# Minibinder variants against a MaoC-like domain-containing protein

Target, a MaoC-like domain-containing protein from Pseudomonadota: MIYWEDVALDVPRESVQSYLLTADNIKGFASEWDPFPPHVDEAAAARSPIGQLFAAGVHLLSITIRLSHTVKSEETSTIAGRGWDKLRFRQPGVVGDELRVRITHIERQAGSRPERGVLISRFELFNQRAEVLVSFDNNVVMLRREPAPA

Starting binder, 67 residues: SNELAEELIEELGIDKPRDQRMIRKMYEQLNAKSPELGEAMLEDVREAIDNGEKDAIYEIYLKYYHN

A model of the two together, with the target as the first chain:
């Protein structure tokens, strides 16, 4: 079990698994969750500024979370998630992109209680060309090994 | 016409084919809705490139289009 104080900062770790974007999975996800024509219809996509079928942003977020479960890490003293900050969609996800997730612990913050701390972790979804498609800062509450000084 | 978009692409040295296509097509479509929208998008591109923002073109697209 790793406590808030023990977390190594600025050490990126990558998902073991990848996710291949295909026309079928882009259309399948978007047909259910975000049926915007360029996500479900190649002719509509060809008329868009992107010029080809591309994944819904929420599809990319879902992939990010799925792959994050395959990032090898020590068991942490995480109590709760607090949400996400600085969510950006930086590049479209297109057919043929092979996606992986990189997680980097970037900051420890004091928690509202002395036995707790906040860990800020940057999630980045990137493709085989090292382009970042999605980035956000994940906020979690962890137990401290030792309570903050009074 | 895409004359303003082509001039900006050349002036700012925008070399990635996807970025060039996006700027051209966005200007074509937004300017057809109103000249003010086309110009606003080009101003966003200039500002982002002047600030050294590496992945700016897709983020600018998202100001005007559905994600």
């Amino acid at each position: 079990m790793i406590y808030w104080e023990d977390v190594a900062l600025d050490v990126p770790r990558e998902s073991v698994q990848s996710y291949l974007l295909t026309a079928d999975n882009i259309k399948g996800f978007a047909s259910e969750w975000d049926p915007f024509p360029p996500h479900v219809d190649e002719a509509a996509a060809a008329r868009s500024p992107i010029g080809q079928l591309f994944a819904a942003g929420v599809h990319l977020l879902s992939i990010t979370i799925r792959l994050s479960h395959t990032v090898k890490s020590e068991e942490t003293s995480t109590i709760a998630g607090r949400g996400w900050d600085k969510l950006r969609f930086r590049q479209p996800g297109v057919v043929g992109d092979e996606l992986r997730v990189r997680i980097t612990h970037i900051e420890r913050q004091a928690g509202s209680r002395p036995e707790r701390g906040v860990l800020i972790s940057r999630f980045e979804l990137f493709n085989q060309r090292a382009e970042v498609l999605v980035s956000f800062d994940n906020n979690v509450v962890m137990l401290r090994r030792e309570p903050a000084p009074a | 016409s895409n004359e303003l978009a082509e001039e900006l692409i050349e002036e700012l040295g925008i070399d990635k084919p996807r970025d060039q296509r996006m700027i051209r097509k966005m200007y074509e479509q937004l300017n057809a809705k109103s000249p003010e929208l086309g110009e606003a998008m080009l101003e966003d591109v200039r500002e982002a490139i002047d600030n050294g923002e590496k992945d700016a073109i897709y983020e600018i697209y998202l100001k005007y289009y559905h994600n």

The site combined a nonpolar patch (target F36, P49, I50, F89 and P92) with charged and polar neighbors (target D34, R88, R90 and Q91), mostly in loops. Binder helix 2 lay mainly against the target's A46–I50 stretch, while helix 4 reached across the patch.

All structures here were modeled, so every effect on binding is a prediction rather than a measurement. Each variant changed the best binder so far, called the reference, and was compared with it.

## 1. Y65S

Under Y65S, predicted affinity for the target held steady. The helix 4 tyrosine had packed against target P49, whereas serine only grazed target F36. The large ring therefore seemed dispensable. The starting binder remained the reference.

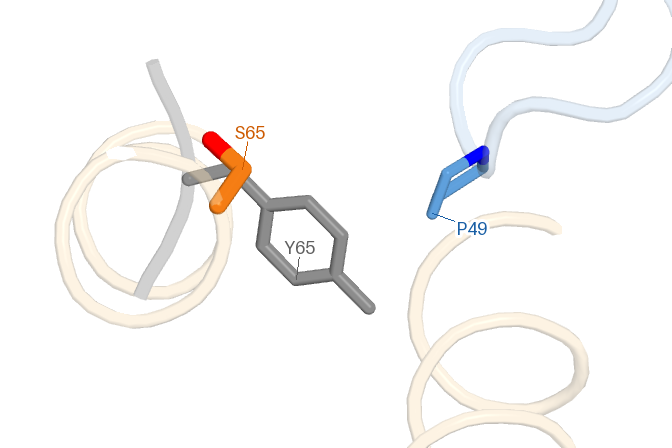
Y65S near target P49, with the old side chain in gray, the new one in orange and the target in blue. In every panel, a dashed line is a polar contact in that particular model; some don't hold up in repeat predictions, and the text doesn't count them.

## 2. M26V and N67A

Variant M26V/N67A behaved as a compromised binder in the model and was dropped. M26, in helix 2, had rested on target P49. Terminal N67 had touched target F89 and hydrogen-bonded through its backbone to target H39 and G57. No reliable complex emerged, leaving the responsible change unclear.

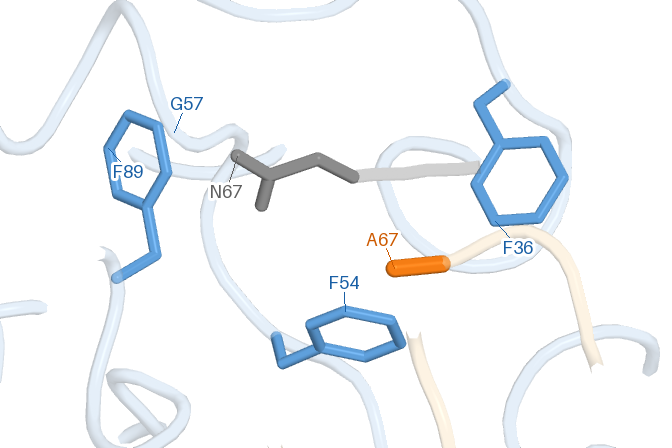
N67A with target F36, F54, G57 and F89.

## 3. E59I and Y61T

With E59I and Y61T, the modeled association seemed to deteriorate, and neither was kept. In helix 4, E59 had formed salt bridges with target R88 and R90, and Y61 had covered target P49 and I50. The variant's placement was uncertain, and losing either the charge or the ring could have mattered.

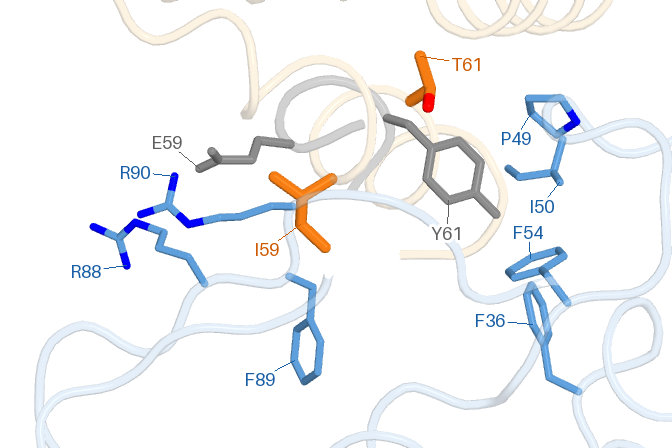
E59I and Y61T with target P49, I50, R88, R90 and their neighbors.

## 4. E59D and Y65V

E59D with Y65V weakened predicted binding, so the reference stood. Aspartate kept the charge but, being shorter, scarcely reached target R88 and made neither salt bridge. V65 lost target P49 and only brushed target F36. The effects of the two losses could not be separated.

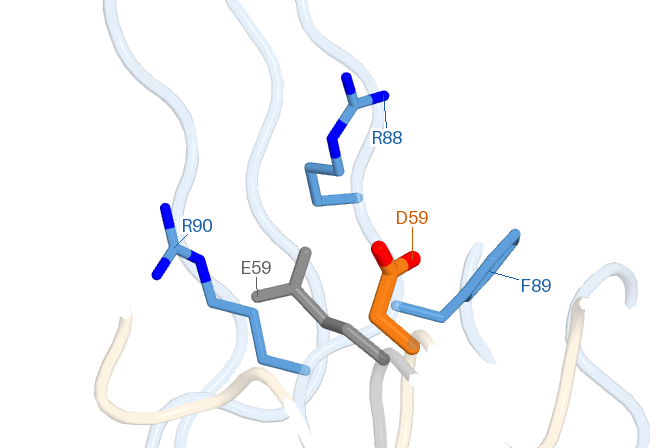
E59D with target R88, F89 and R90.

## 5. M26Q

Under M26Q, computed affinity went down, and methionine stayed. Glutamine still packed on target P49, but its polar amide probably suited the proline ring less well. Elsewhere, binder Y65 shifted from target P49 to F36, and binder D55 and E59 lost contacts with target R90.

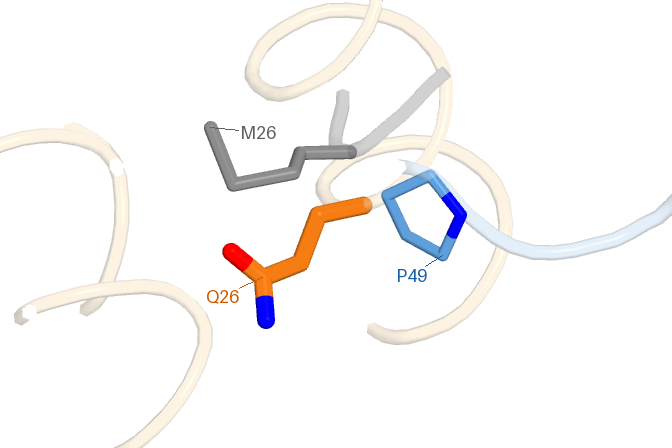
M26Q beside target P49.

## 6. R18I and N67H

Variant R18I/N67H was predicted to bind about as well as the reference and was not adopted. R18, in helix 2, had hydrogen-bonded to target Q91 and packed on P92, close to the like charge of target R129. Isoleucine packed on target I50 instead, while H67 made no lasting contact. New packing and relief of repulsion may have offset the lost hydrogen bonds.

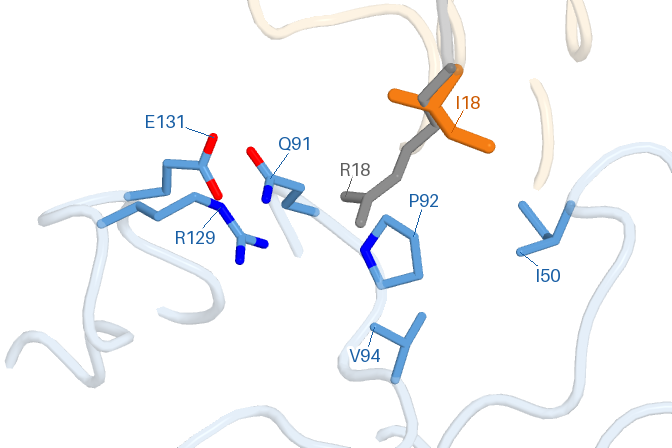
R18I with target I50, Q91, P92, R129 and their neighbors.

## 7. Q29M and H66F

With Q29M and H66F, the predicted association appeared to worsen, and both were discarded. In helix 2, position 29 traded a hydrogen bond to the backbone of target R47 for packing on P49. In helix 4, H66 had hydrogen-bonded to target D34 and packed on F36, but phenylalanine held no stable contact. Either lost polar interaction might have contributed.

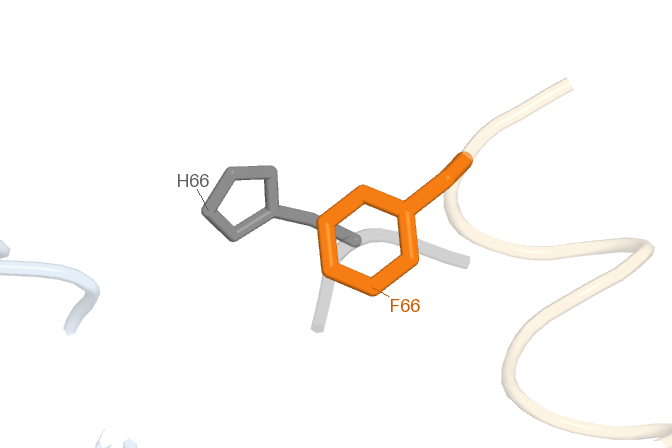
H66F, with the old binder laid onto the new pose and no target residue close enough to draw.

## 8. R21F and M22I

R21F with M22I strengthened predicted binding, and this variant became the reference. In helix 2, R21 had hydrogen-bonded to the backbone of target A46, whereas phenylalanine lay across target P49, I50 and G51. I22 kept methionine's contact with target I50 and added P49. Fuller nonpolar coverage of this loop probably outweighed the lost polar contacts, though neither change was tested alone.

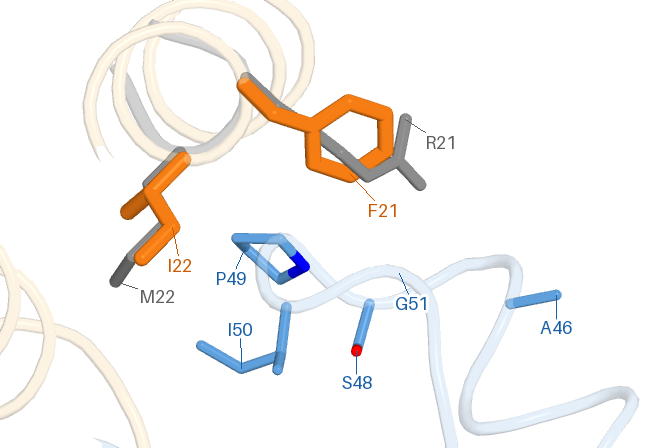
R21F and M22I with target A46, S48, P49, I50 and G51.

## 9. Y65F

Under Y65F, expected affinity stayed level, and tyrosine was retained. Phenylalanine packed on target P49 just as tyrosine had, suggesting that the hydroxyl added little. Binder N67 lost its target contacts without evident net cost.

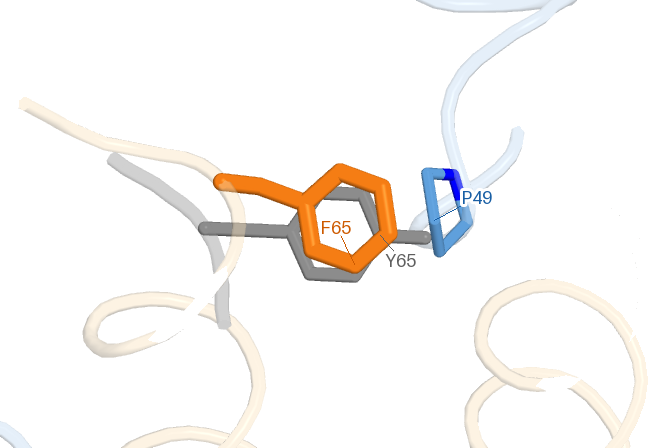
Y65F beside target P49.

## 10. F21V and Y58Q

Variant F21V/Y58Q was modeled as a poorer binder and set aside. Valine did not maintain F21's contacts with the target's P49–G51 loop. Y58, in helix 4, had nestled among target I50 and F89–P92. Glutamine hydrogen-bonded to the backbone of target Q91 but packed only on P92. Reduced nonpolar contact at either position could explain the decline.

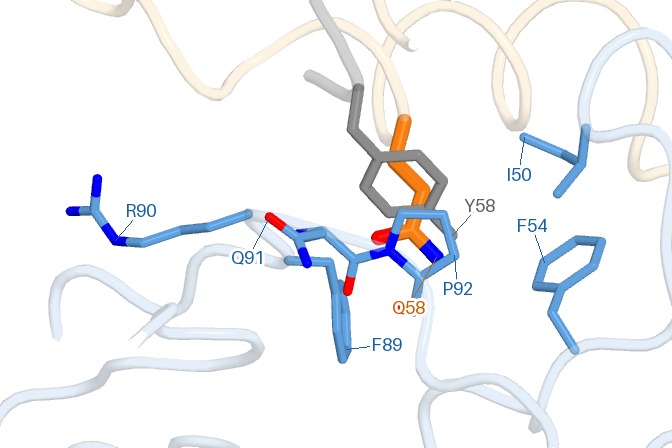
Y58Q with target I50, F54 and F89–P92.

## 11. E59M and Y61F

With E59M and Y61F, the computed association seemed to hold, and the reference was unchanged. M59 replaced the salt bridge to target R88 with packing on R88 and F89. F61 kept target P49 and I50 and added F36 and F54. Meanwhile binder F21 lost target I50 and G51, so gains and losses may have canceled.

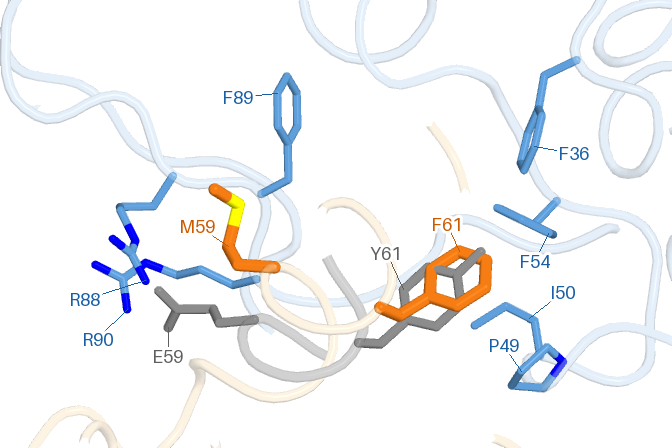
Y61F and E59M with target F36, P49, I50, F54 and R88–R90.

## 12. Y58F

Y58F improved predicted binding and was carried forward. Phenylalanine preserved the packing on target I50 and F89–P92 and also met target F54. Tyrosine's hydroxyl had shown no hydrogen bond to the target, so removing it plausibly spared a polar group an unfavorable burial. Binder D55 also gained a salt bridge with target R90, although binder F21 lost target I50 and G51.

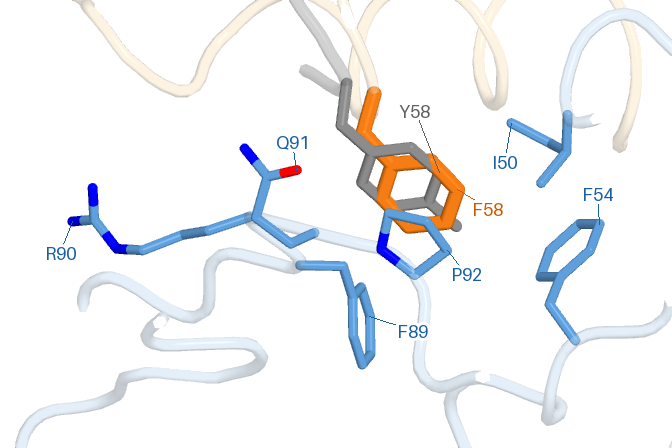
Y58F with target I50, F54 and F89–P92.

## 13. F21L and H66V

Under F21L and H66V, modeled affinity remained about the same, and neither was adopted. Leucine only skimmed the loop where F21 had packed on target P49. V66 kept target F36 but lost the hydrogen bond to D34. A new hydrogen bond from binder K25 to the backbone of target A46 may have compensated.

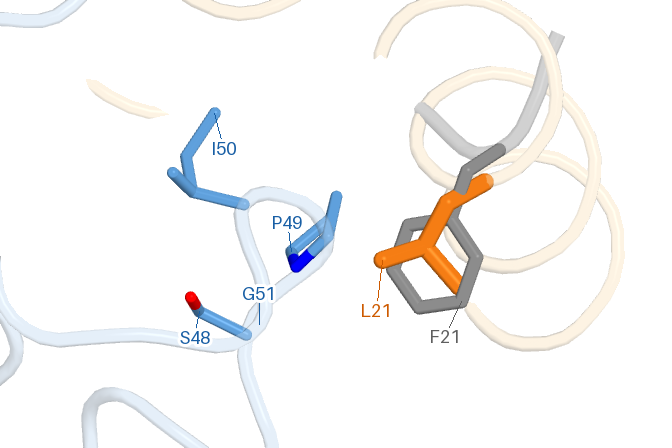
F21L with target S48, P49, I50 and G51.

## 14. D55W and H66Q

Variant D55W/H66Q came out as a weaker predicted binder and was dropped. D55, in the loop before helix 4, had formed a salt bridge with target R90 and a hydrogen bond to Q91. Tryptophan merely packed on R90. Q66 kept target F36 but lost D34. Since V66 had lost D34 in a tolerated variant, D55W was the likelier cause, though it was not isolated.

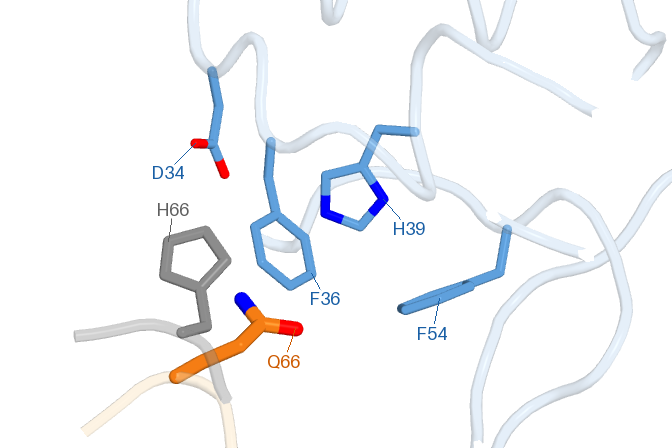
H66Q with target D34, F36, H39 and F54.

## 15. E53N and F58M

With E53N and F58M, the predicted association deteriorated sharply, and the reference stayed. E53, in a binder loop, had had only marginal contact with target R88, whereas F58 sat at the heart of the interface. The model could not place the variant with confidence. Exchanging a flat, rigid ring for a flexible chain seemed the more probable cause, but E53N could not be excluded.

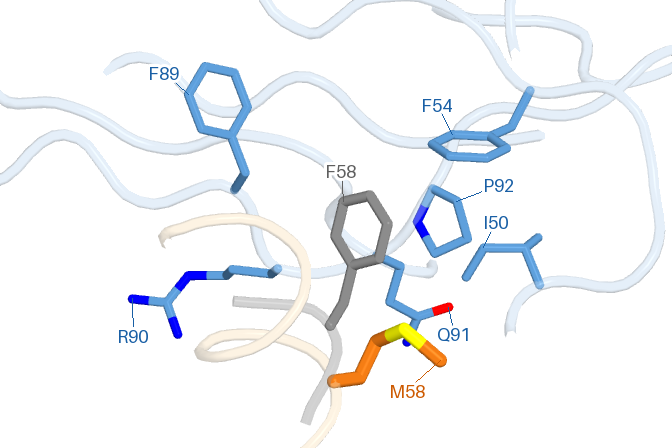
F58M with target I50, F54 and F89–P92.

## 16. K25R and H66K

K25R with H66K strengthened computed binding, giving a new reference. In helix 2, arginine kept lysine's packing on target P49 and added hydrogen bonds to the backbone of target A46, R47 and S48. Its guanidinium group can donate to several carbonyls at once. K66 formed a salt bridge with target D34 while still packing on F36, and binder F21 regained target I50 and G51. Either change, or both, could have supplied the gain.

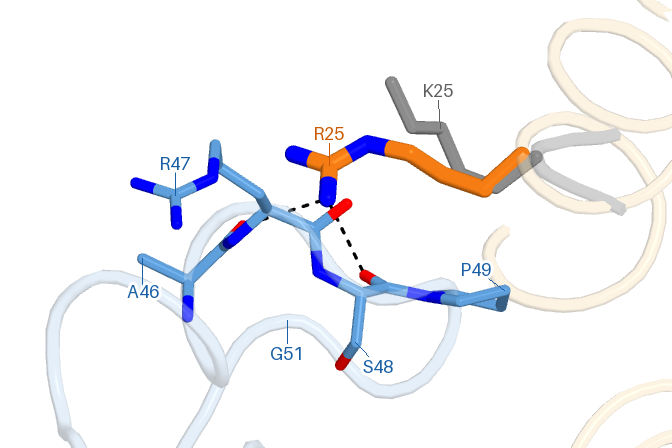
K25R with target A46, R47, S48, P49 and G51.

## 17. R25F

Under R25F, predicted affinity fell steeply, so arginine was kept. No trustworthy binding arrangement was found. Phenylalanine could not donate R25's hydrogen bonds to the target's A46–S48 backbone. Because lysine had been workable without them, the ring's bulk or lack of charge probably also mattered.

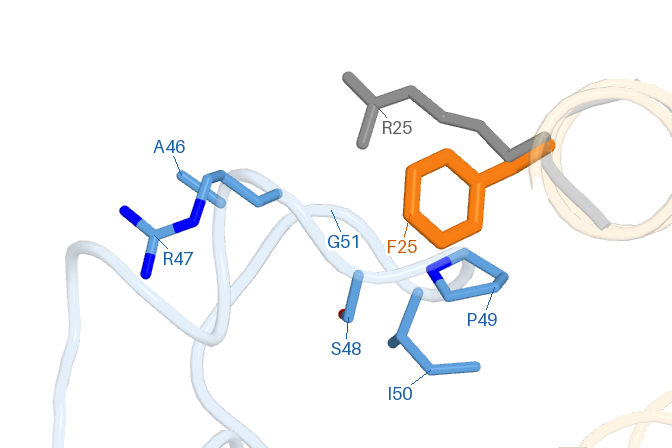
R25F laid onto the earlier design's pose, with target A46–G51.

## 18. Y61R

Variant Y61R behaved as a severely compromised binder in the model and was rejected. Y61 had packed among target F36, P49, I50 and F54, and the arginine variant had no dependable pose. A charge was probably poorly accommodated in these nonpolar surroundings, where phenylalanine had been tolerated.

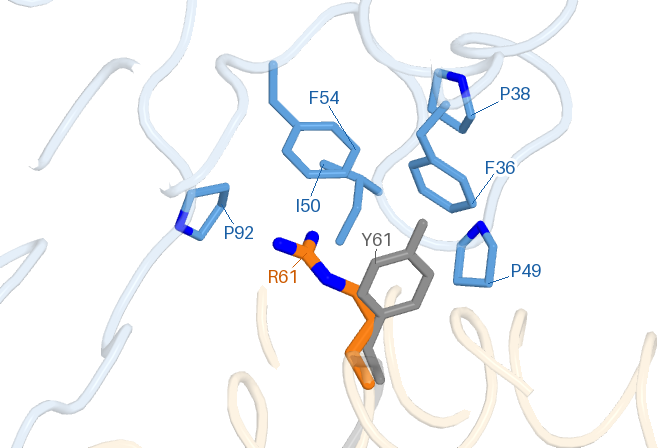
Y61R laid onto the earlier design's pose, with target F36, P49, I50, F54 and their neighbors.

## 19. E59A

With E59A, the modeled association appeared to hold, and glutamate remained in the reference. Alanine gave up the packing and salt bridge with target R88 and made only glancing contact with F89. That bridge thus seemed to add little, consistent with E59M. In hindsight, the declines in variants 3 and 4 may have owed more to the accompanying changes.

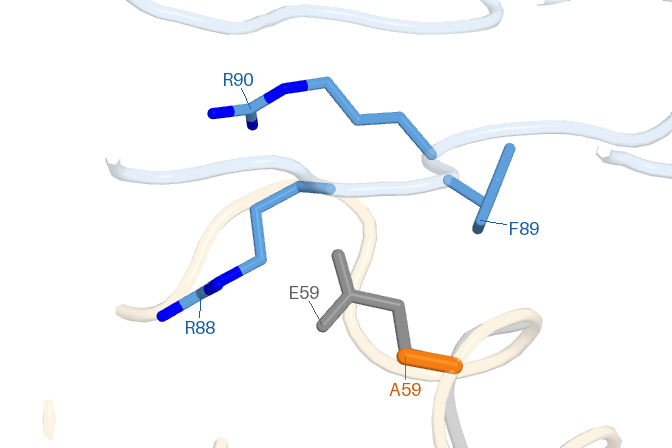
E59A with target R88, F89 and R90.

## Final design

The best design was variant 16, carrying R21F, M22I, K25R, Y58F and H66K. Its interface was modeled with confidence, and its predicted binding was far better than that of the starting binder.

Final sequence: SNELAEELIEELGIDKPRDQFIIRRMYEQLNAKSPELGEAMLEDVREAIDNGEKDAIFEIYLKYYKN

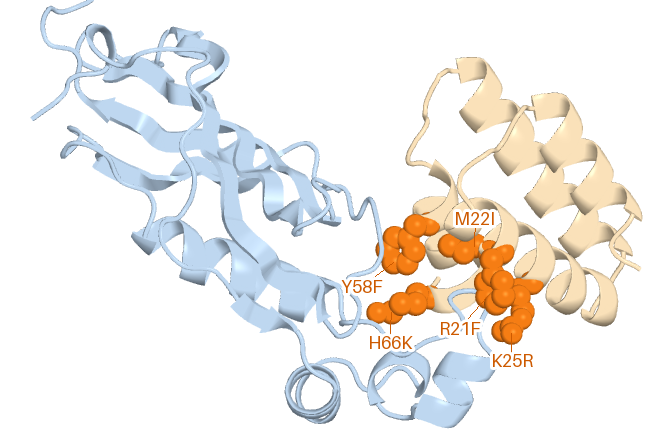
The whole final complex, with the target in pale blue, the binder in pale orange and side chains that differ from the start as orange spheres.

## What the predictions favored

The predictions favored aromatic side chains at binder positions 58 and 61, covering the target's nonpolar patch around I50 and F54. Phenylalanine beat tyrosine at 58, while either ring appeared acceptable at 61. In helix 2, they favored nonpolar F21, I22 and M26 around target P49, with R25 donating hydrogen bonds to the adjacent backbone.

At the rim, the best design paired binder K66 with target D34 and binder D55 with target R90, though neither was tested alone. Binder positions 59 and 65 were more forgiving, each accepting a small side chain.

The clearest things to avoid were arginine at 61, phenylalanine at 25 and glutamine at 26. Replacing the ring at 58 with a nonaromatic side chain also accompanied weaker predicted binding, although only in paired changes.